Designing a minibinder against ribosomal protein L12

A methionine sits in a loop of the target, offering a flexible, oily side chain among polar and charged neighbors. The target is 60S ribosomal protein L12 from Euplotidae, possibly a single domain of it, and the binder is a 76-residue miniprotein with two helices. All structures and outcomes here are computed predictions, untested by experiment.

Target sequence: MGGKGKDEPAESKFIYMKVVGGEPVAAATLAPKCGPLGMPPKKVGDDITNATKDWKSIKVPVEVEVVNRQITVRVLPSASSLIQKALGKAPRVRPRDKETHYTHEGNLDFEAIVDIAKQLEHKSMAKTFAGTVKQILGTCNSIGITVDGHSGKDAQALLEKGHWNLPN

Starting binder: SRELRRLLRRVRRFRRRVDRRFDEIRRRFPGDAIDTPEYDREFDAALDRLFELERLEARYAEMRREEERRRRRRGR

Backbone model:
Amino acid sequence: MGGKGKDEPAESKFIYMKVVGGEPVAAATLAPKCGPLGMPPKKVGDDITNATKDWKSIKVPVEVEVVNRQITVRVLPSASSLIQKALGKAPRVRPRDKETHYTHEGNLDFEAIVDIAKQLEHKSMAKTFAGTVKQILGTCNSIGITVDGHSGKDAQALLEKGHWNLPN
Amino acid sequence: SRELRRLLRRVRRFRRRVDRRFDEIRRRFPGDAIDTPEYDREFDAALDRLFELERLEARYAEMRREEERRRRRRGR
């Protein structure tokens, strides 16, 4: 019997967290975030796992929107997430033995950087495509990934000297 | 705008902190030291800060686009 045919729009509530794509989300991680919103942690975790299946074994940030006890999970891929996906390596696995090591080292072809820049261009800080490429090289430098064998910082310098031709 | 410039300075400061943290981790964990739970924890924490930085950068980009839209509507 709430509003007599007139209801206010439901307000969205958000959870932001990082998950390993396609893998179960620990209940201990979810319970403190789900409790205040009245959502069952198991349902939220299952929805996150399903929504991140295309990011299997990659640590990605996700947004969980809650409206009227309904949830929508969105993957918010970033430069660091897309770099890890382009490397084709398993993301960080925390083995208790030493059988599996999570690596963060690697090298990308410059063309892979261009492809990432195309995916991120619409939300880039930069006004130009070259600027977007430069930002992605900066992220490579931060996490220790080389581009055509160069550090991210060295690759930025090469880009400014015209070593690579950019589309557009 | 003053708000946009303040946000840009915040982004740049945050980027420097993130880069310093990754550099520090690489100095503390040479060679086979990366095969330890301590390294994994430190790297994950730095990666979390990098994700925060990436969100802050996206916020800057959106604020700049909004200012551009306002300027076009005002016309000159």

The methionine is target M125. Each round mutates the parent sequence, meaning the best binder so far, and is compared with it. Mutated positions always belong to the binder, and the residues they touch belong to the target.

Round 1. Problem: R15, in the first helix, hydrogen bonds to target S142. R64, in the second, bonds to the backbone of M125 and A126 and rests on K127. What follows from R to A at position 15 and R to F at position 64? Solution: Computed binding goes down sharply, with no reliable pose. Neither new side chain can hydrogen bond, a plausible cause, though their effects cannot be separated.

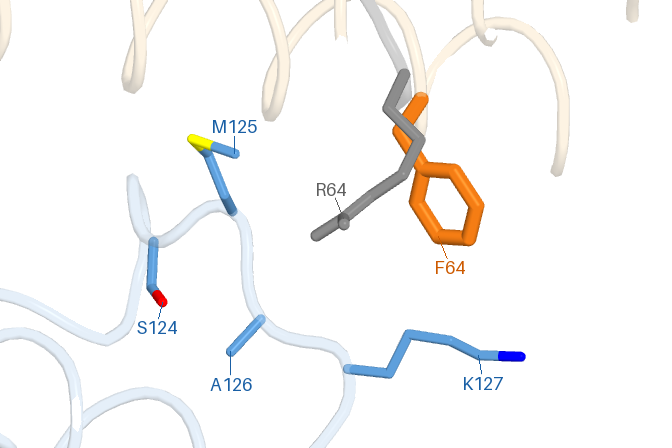
R to F at position 64 near target S124 to K127, with the old side chain gray, the new one orange and target residues blue. Throughout, dashed lines are the polar contacts of just the one model drawn; the text follows the consensus of the predictions, so the two can differ.

Round 2. Problem: In the second helix, L50 leans on target S80, while A61 grazes K123, S124 and M125. How do L to N at position 50 and A to Q at position 61 fare? Solution: The pair comes out far behind in the prediction and has no dependable placement. Asparagine may weaken nonpolar packing, or glutamine may crowd the loop.

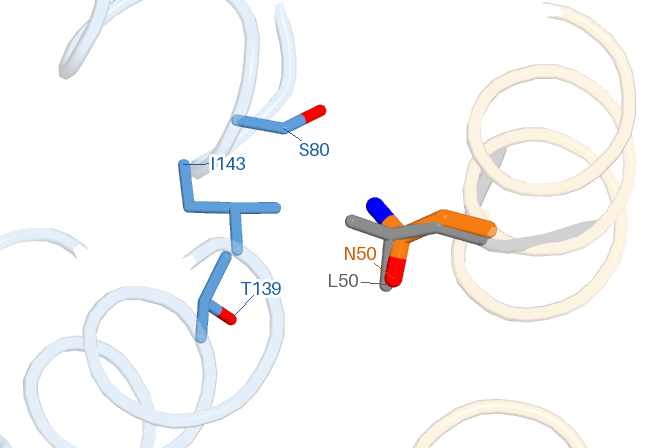
L to N at position 50, overlaid on the parent pose, with target S80, T139 and I143.

Round 3. Problem: D19 hydrogen bonds to target S142, D44 forms a salt bridge with K59, L50 meets S80, and Y60 lies on M125. What about D to M at position 19, D to L at position 44, L to V at position 50 and Y to R at position 60? Solution: The predicted effect is strongly negative, and the binding mode is uncertain. Removing the acids probably sacrifices their polar bonds, but no single mutation can be blamed.

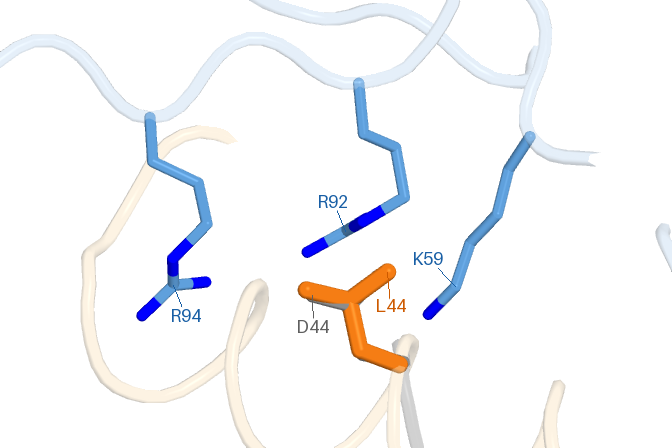
D to L at position 44, overlaid on the parent pose, with target K59, R92 and R94.

Round 4. Problem: In the second helix, D40 forms salt bridges with target R92 and R94 and a backbone hydrogen bond to R92. R55 brushes Y16. What do D to A at position 40 and R to E at position 55 do? Solution: They are expected to enhance affinity, and this becomes the parent sequence. A40 has no lasting contact, while E55 pairs with target K18. Binder Y39 and D48 stop packing on H104 and K18, respectively. An acid likely suits the nearby lysine better than arginine does, although neither mutation is tested alone.

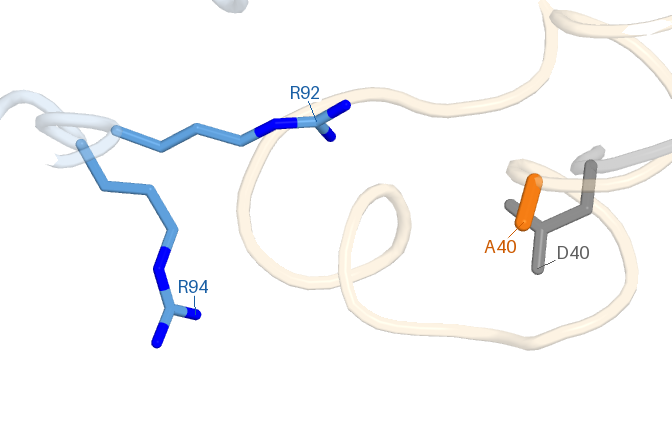
D to A at position 40, with target R92 and R94.

Round 5. Problem: F29, in the binder's connecting loop, skims target H104, and R64 now just rests on K127. How does the binder take F to M at position 29 and R to L at position 64? Solution: The combination is computed to be very unfavorable, leaving no trustworthy pose. Leucine may suit the polar loop edge poorly, or F29 may support the binder's own fold.

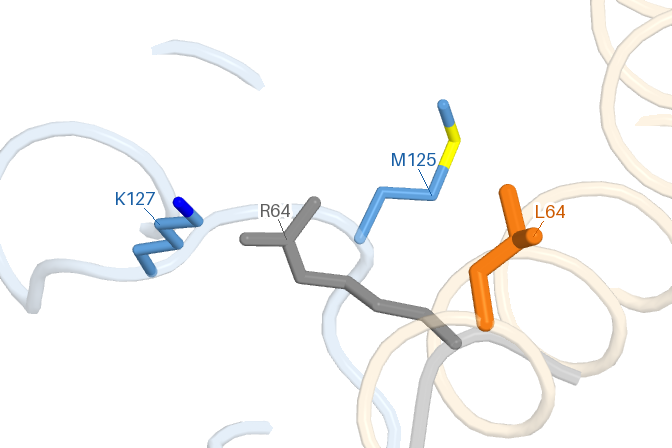
R to L at position 64, overlaid on the parent pose, with target M125 and K127.

Round 6. Problem: E54, midway along the second helix, hydrogen bonds to target S78 and S80, including the S80 backbone. What is the effect of E to M at position 54? Solution: Computed binding goes down steeply, and the model cannot place the binder with confidence. Methionine has similar reach but no carboxylate, suggesting that these serines need a good hydrogen bond acceptor.

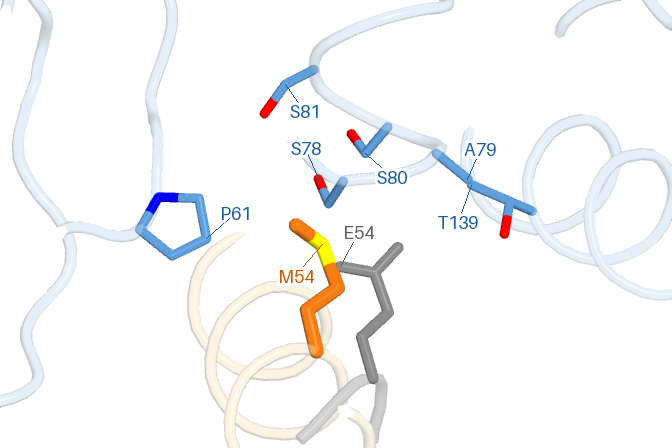
E to M at position 54, with target S78, A79, S80 and S81.

Round 7. Problem: Loop residue I34 touches target R94 and H104, Y39 hydrogen bonds to E105, L50 meets S80, and A61 grazes K123 to M125. What comes of I to V at position 34, Y to F at position 39, L to M at position 50 and A to K at position 61? Solution: The predicted effect is negative. V34 keeps only H104, F39 lies against Y102 and H104, and M50 moves to T139. K61 bonds to the backbone of H122 and S124 and packs along K123 and S124. Binder E54 loses a hydrogen bond to S80, and R65 loses its bond to S124, which may outweigh the gains.

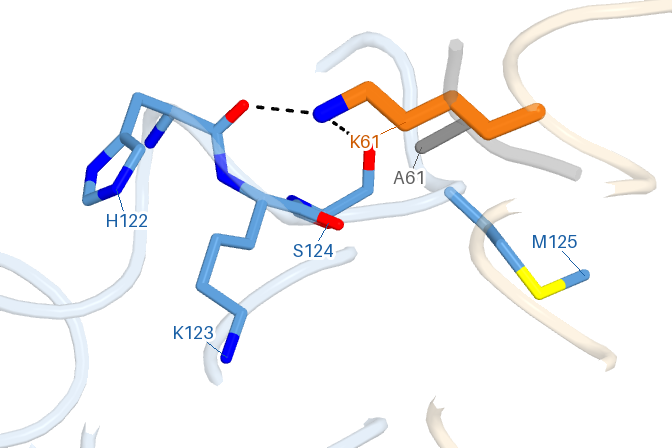
A to K at position 61, with target H122 to M125.

Round 8. Problem: Y39 bonds to target E105, F51 covers K18, K59, P61 and S78, E54 holds S78 and S80, and R65 bonds to the backbone of H122 and S124. What happens with Y to V at position 39, F to V at position 51, E to M at position 54 and R to Q at position 65? Solution: The set is expected to reduce affinity greatly, and no credible pose emerges. Methionine at 54 has that effect alone, so little can be learned about the others.

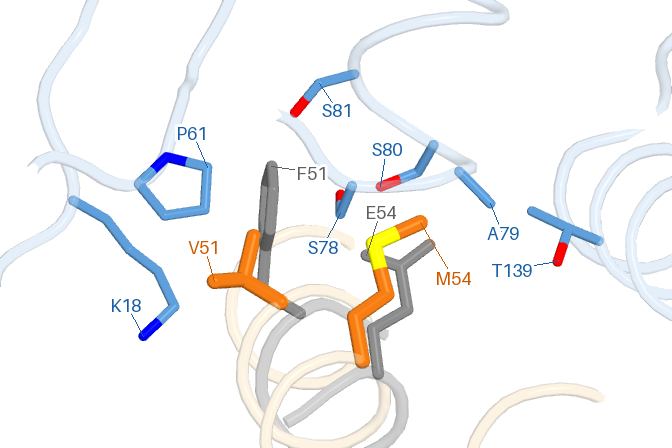
F to V at position 51 and E to M at position 54, overlaid on the parent pose, with target K18, P61, S78 and S80.

Round 9. Problem: D35, in the connecting loop, makes glancing contact with target R94. How does D to F at position 35 compare? Solution: Computed binding is essentially unchanged, and the parent sequence stays. The ring settles against P95 and Y102, while binder R65 loses its bond to the S124 backbone. Added packing at this edge seems to bring no net benefit.

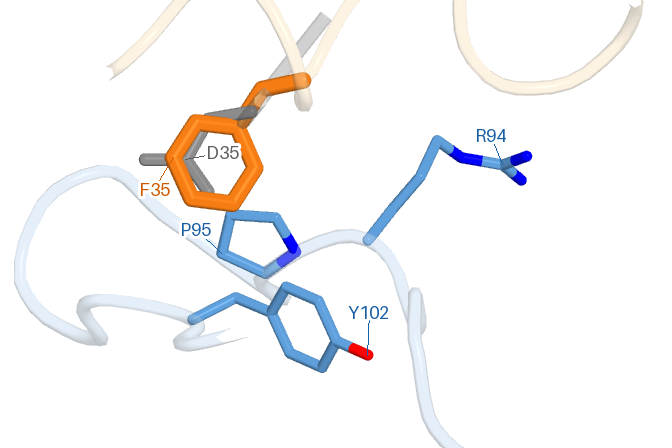
D to F at position 35, with target R94, P95 and Y102.

Round 10. Problem: V11, in the first helix, rests on target M125, and A61 lies lightly against the same loop. What results from V to L at position 11 and A to E at position 61? Solution: This variant comes out well behind in the prediction. L11 has no stable contact, and E61 only skims S124 and Q135. Binder E57 and Y60 lose M125 and R65 loses S124, although Y39 regains H104. The larger side chains probably disrupt the fit around the methionine.

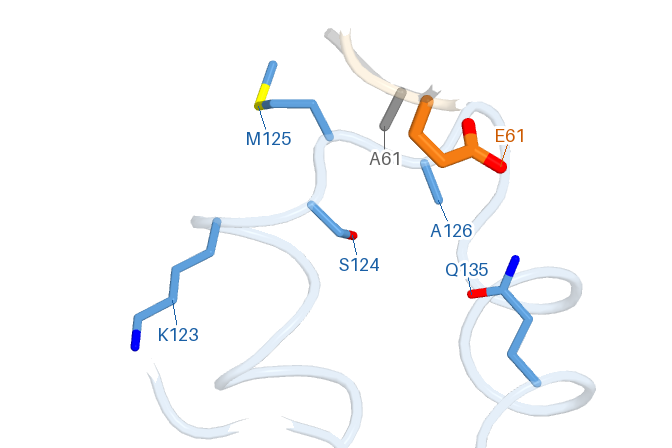
A to E at position 61, with target S124, M125 and Q135.

Round 11. Problem: R64 lies against target K127. What does R to S at position 64 do? Solution: The predicted effect is neutral, so the parent sequence is kept. S64 makes no persistent contact, binder R65 gains a bond to the E121 backbone, and I34 leaves H104. Arginine is apparently dispensable here when its replacement is small and polar.

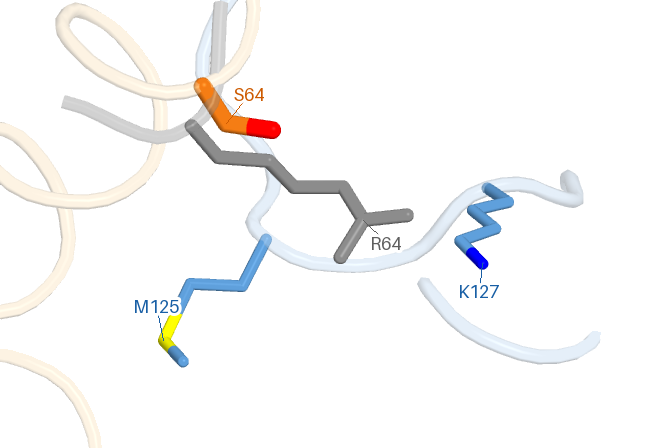
R to S at position 64, with target M125 and K127.

Round 12. Problem: F51, in the second helix, covers target K18, K59, P61 and S78. How does F to L at position 51 fare? Solution: It is computed to be favorable and joins the parent sequence. L51 keeps K18, K59 and P61 but releases S78, while binder Y39 gains packing on H104 and A61 on K123. Leucine may fit the proline and the lysines' nonpolar stems more easily than a rigid ring does.

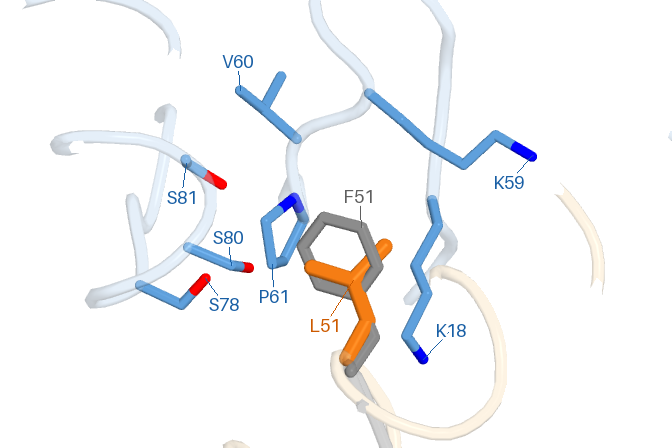
F to L at position 51, with target K18, K59, P61 and S78.

Round 13. Problem: R26, in the first helix, hydrogen bonds to the backbone of target S142. What about R to F at position 26? Solution: The variant comes out level in the prediction and is not adopted. F26 lies on I143 and G144, while binder L50 loses contact with I143. The new packing may roughly repay what is lost.

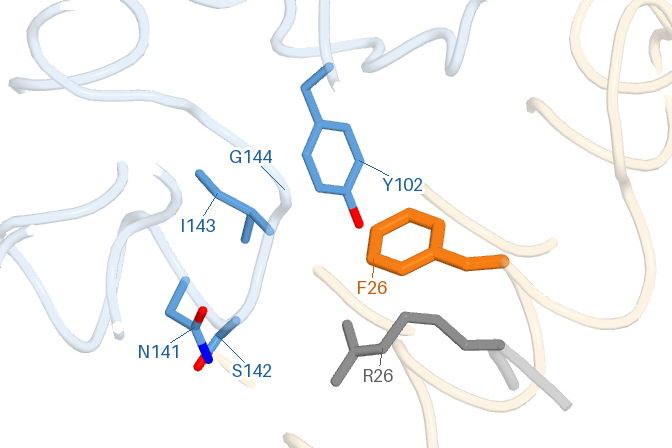
R to F at position 26, with target S142, I143 and G144.

Round 14. Problem: D19 bonds to target S142, F22 covers S142 and I143, F43 touches I143, and Y60 rests on M125. What follows from D to A at position 19, F to Y at position 22, F to L at position 43 and Y to F at position 60? Solution: Computed binding goes down heavily, with no convincing pose. Losing the D19 bond or disturbing the aromatic cover over I143 could explain it, but the causes remain entangled.

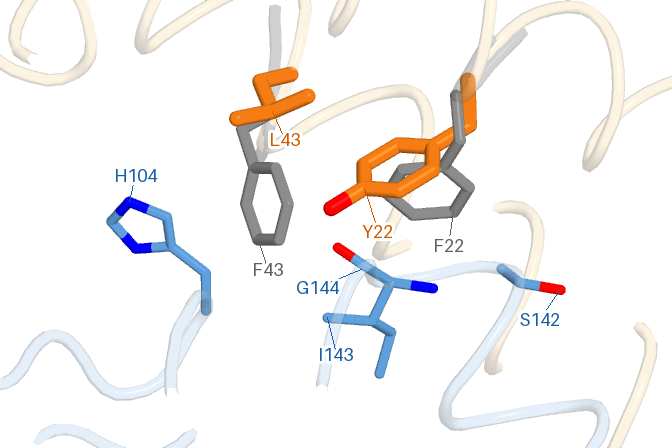
F to Y at position 22 and F to L at position 43, overlaid on the parent pose, with target H104, S142 and I143.

Round 15. Problem: E54 both packs against and hydrogen bonds to target S78 and S80. How does E to K at position 54 compare? Solution: It is expected to reduce affinity severely, and the binder's placement is unresolved. Lysine is polar but donates hydrogen bonds, so, like methionine, it probably cannot replace an acceptor facing serine hydroxyls and a backbone amide.

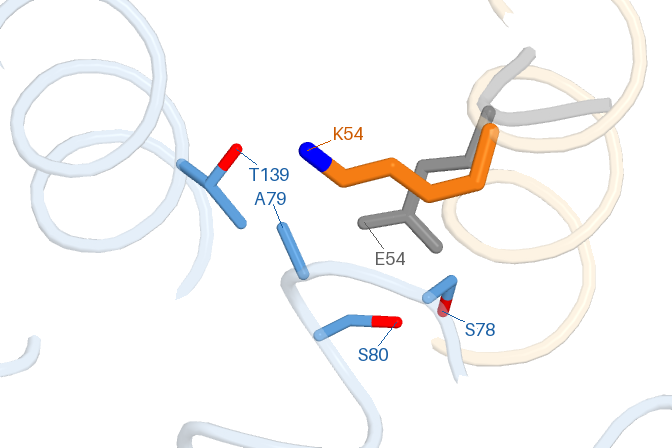
E to K at position 54, overlaid on the parent pose, with target S78, A79 and S80.

Round 16. Problem: In the current parent sequence, R64 bonds to the backbone of target S124, M125 and A126 and touches K127. What comes of R to I at position 64? Solution: The predicted effect is strongly negative. I64 finds no lasting partner and the pose shifts, separating binder V11 from M125, L50 from I143 and E55 from K18. Serine is tolerated in an earlier parent, while variants with phenylalanine, leucine or isoleucine all fall behind, so hydrophobic bulk may matter more than the missing arginine.

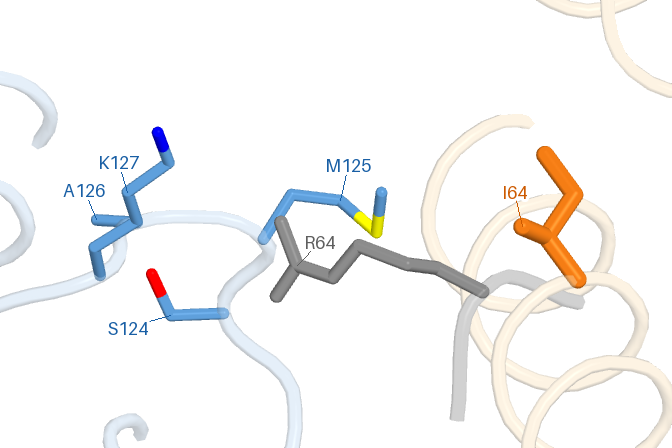
R to I at position 64, with target S124 to K127.

Round 17. Problem: I34 brushes target E105, and A58, in the second helix, brushes K123. E66 and terminal R76 have no regular partners. What do I to R at position 34, A to D at position 58, E to A at position 66 and R to Q at position 76 do? Solution: The set comes out ahead in the prediction and is carried forward. D58 forms a salt bridge with K123, R34 only grazes R94 and E105, and A66 and Q76 stay clear. Binder R26 gains a bond to the I143 backbone, while A61 stops packing on K123. The salt bridge is a plausible contributor, but is never isolated.

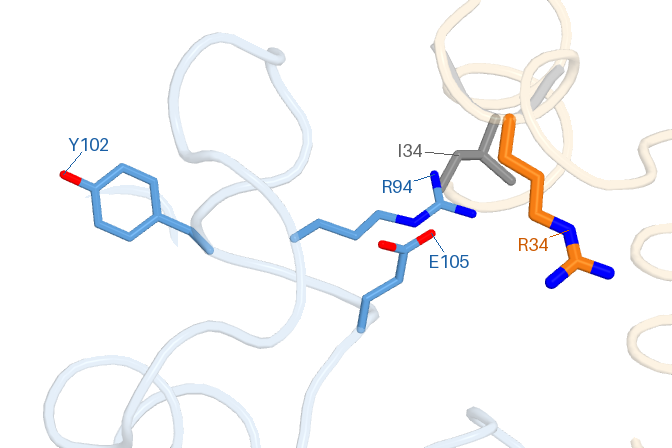
I to R at position 34, with target R94, Y102 and E105.

The best design combines the mutations of rounds 4, 12 and 17. It has a confidently modelled interface and comes out far ahead of the start in the prediction.

Final binder: SRELRRLLRRVRRFRRRVDRRFDEIRRRFPGDARDTPEYAREFDAALDRLLELEELEDRYAEMRRAEERRRRRRGQ

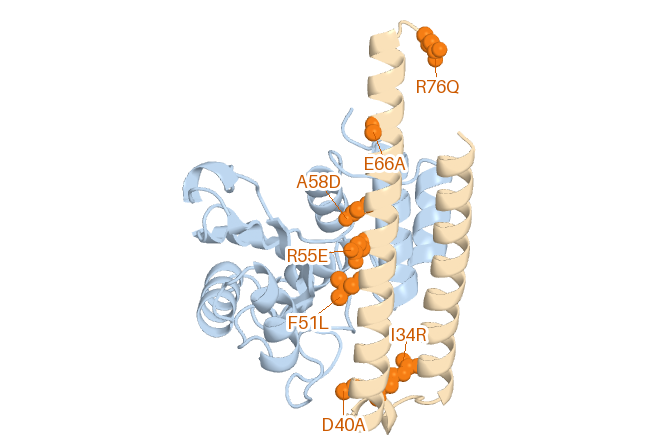
The final complex, with the target pale blue, the binder pale orange and side chains that differ from the start as orange spheres.

What does this target want from a binder? The predictions most clearly favor glutamate at binder position 54, accepting hydrogen bonds from target S78 and S80. They prefer leucine to phenylalanine at 51, against K18, K59 and P61. The best model also sets acids opposite target lysines: D44 and D48 at K59, E55 at K18 and D58 at K123.

Around target M125, the predictions favor keeping binder V11, E57, Y60 and a small A61, with R64 and R65 bonding to the loop backbone. At target S142 and I143, they favor polar R15 and D19 beside nonpolar F22, F43 and L50. Evidence for most of these comes from contacts and combined mutations, so their individual importance is uncertain.

Phenylalanine at 26 or 35 and serine at 64 appear tolerated. The predictions argue against methionine or lysine at 54, bulky hydrophobic residues at 64 and, more tentatively, longer side chains at 61.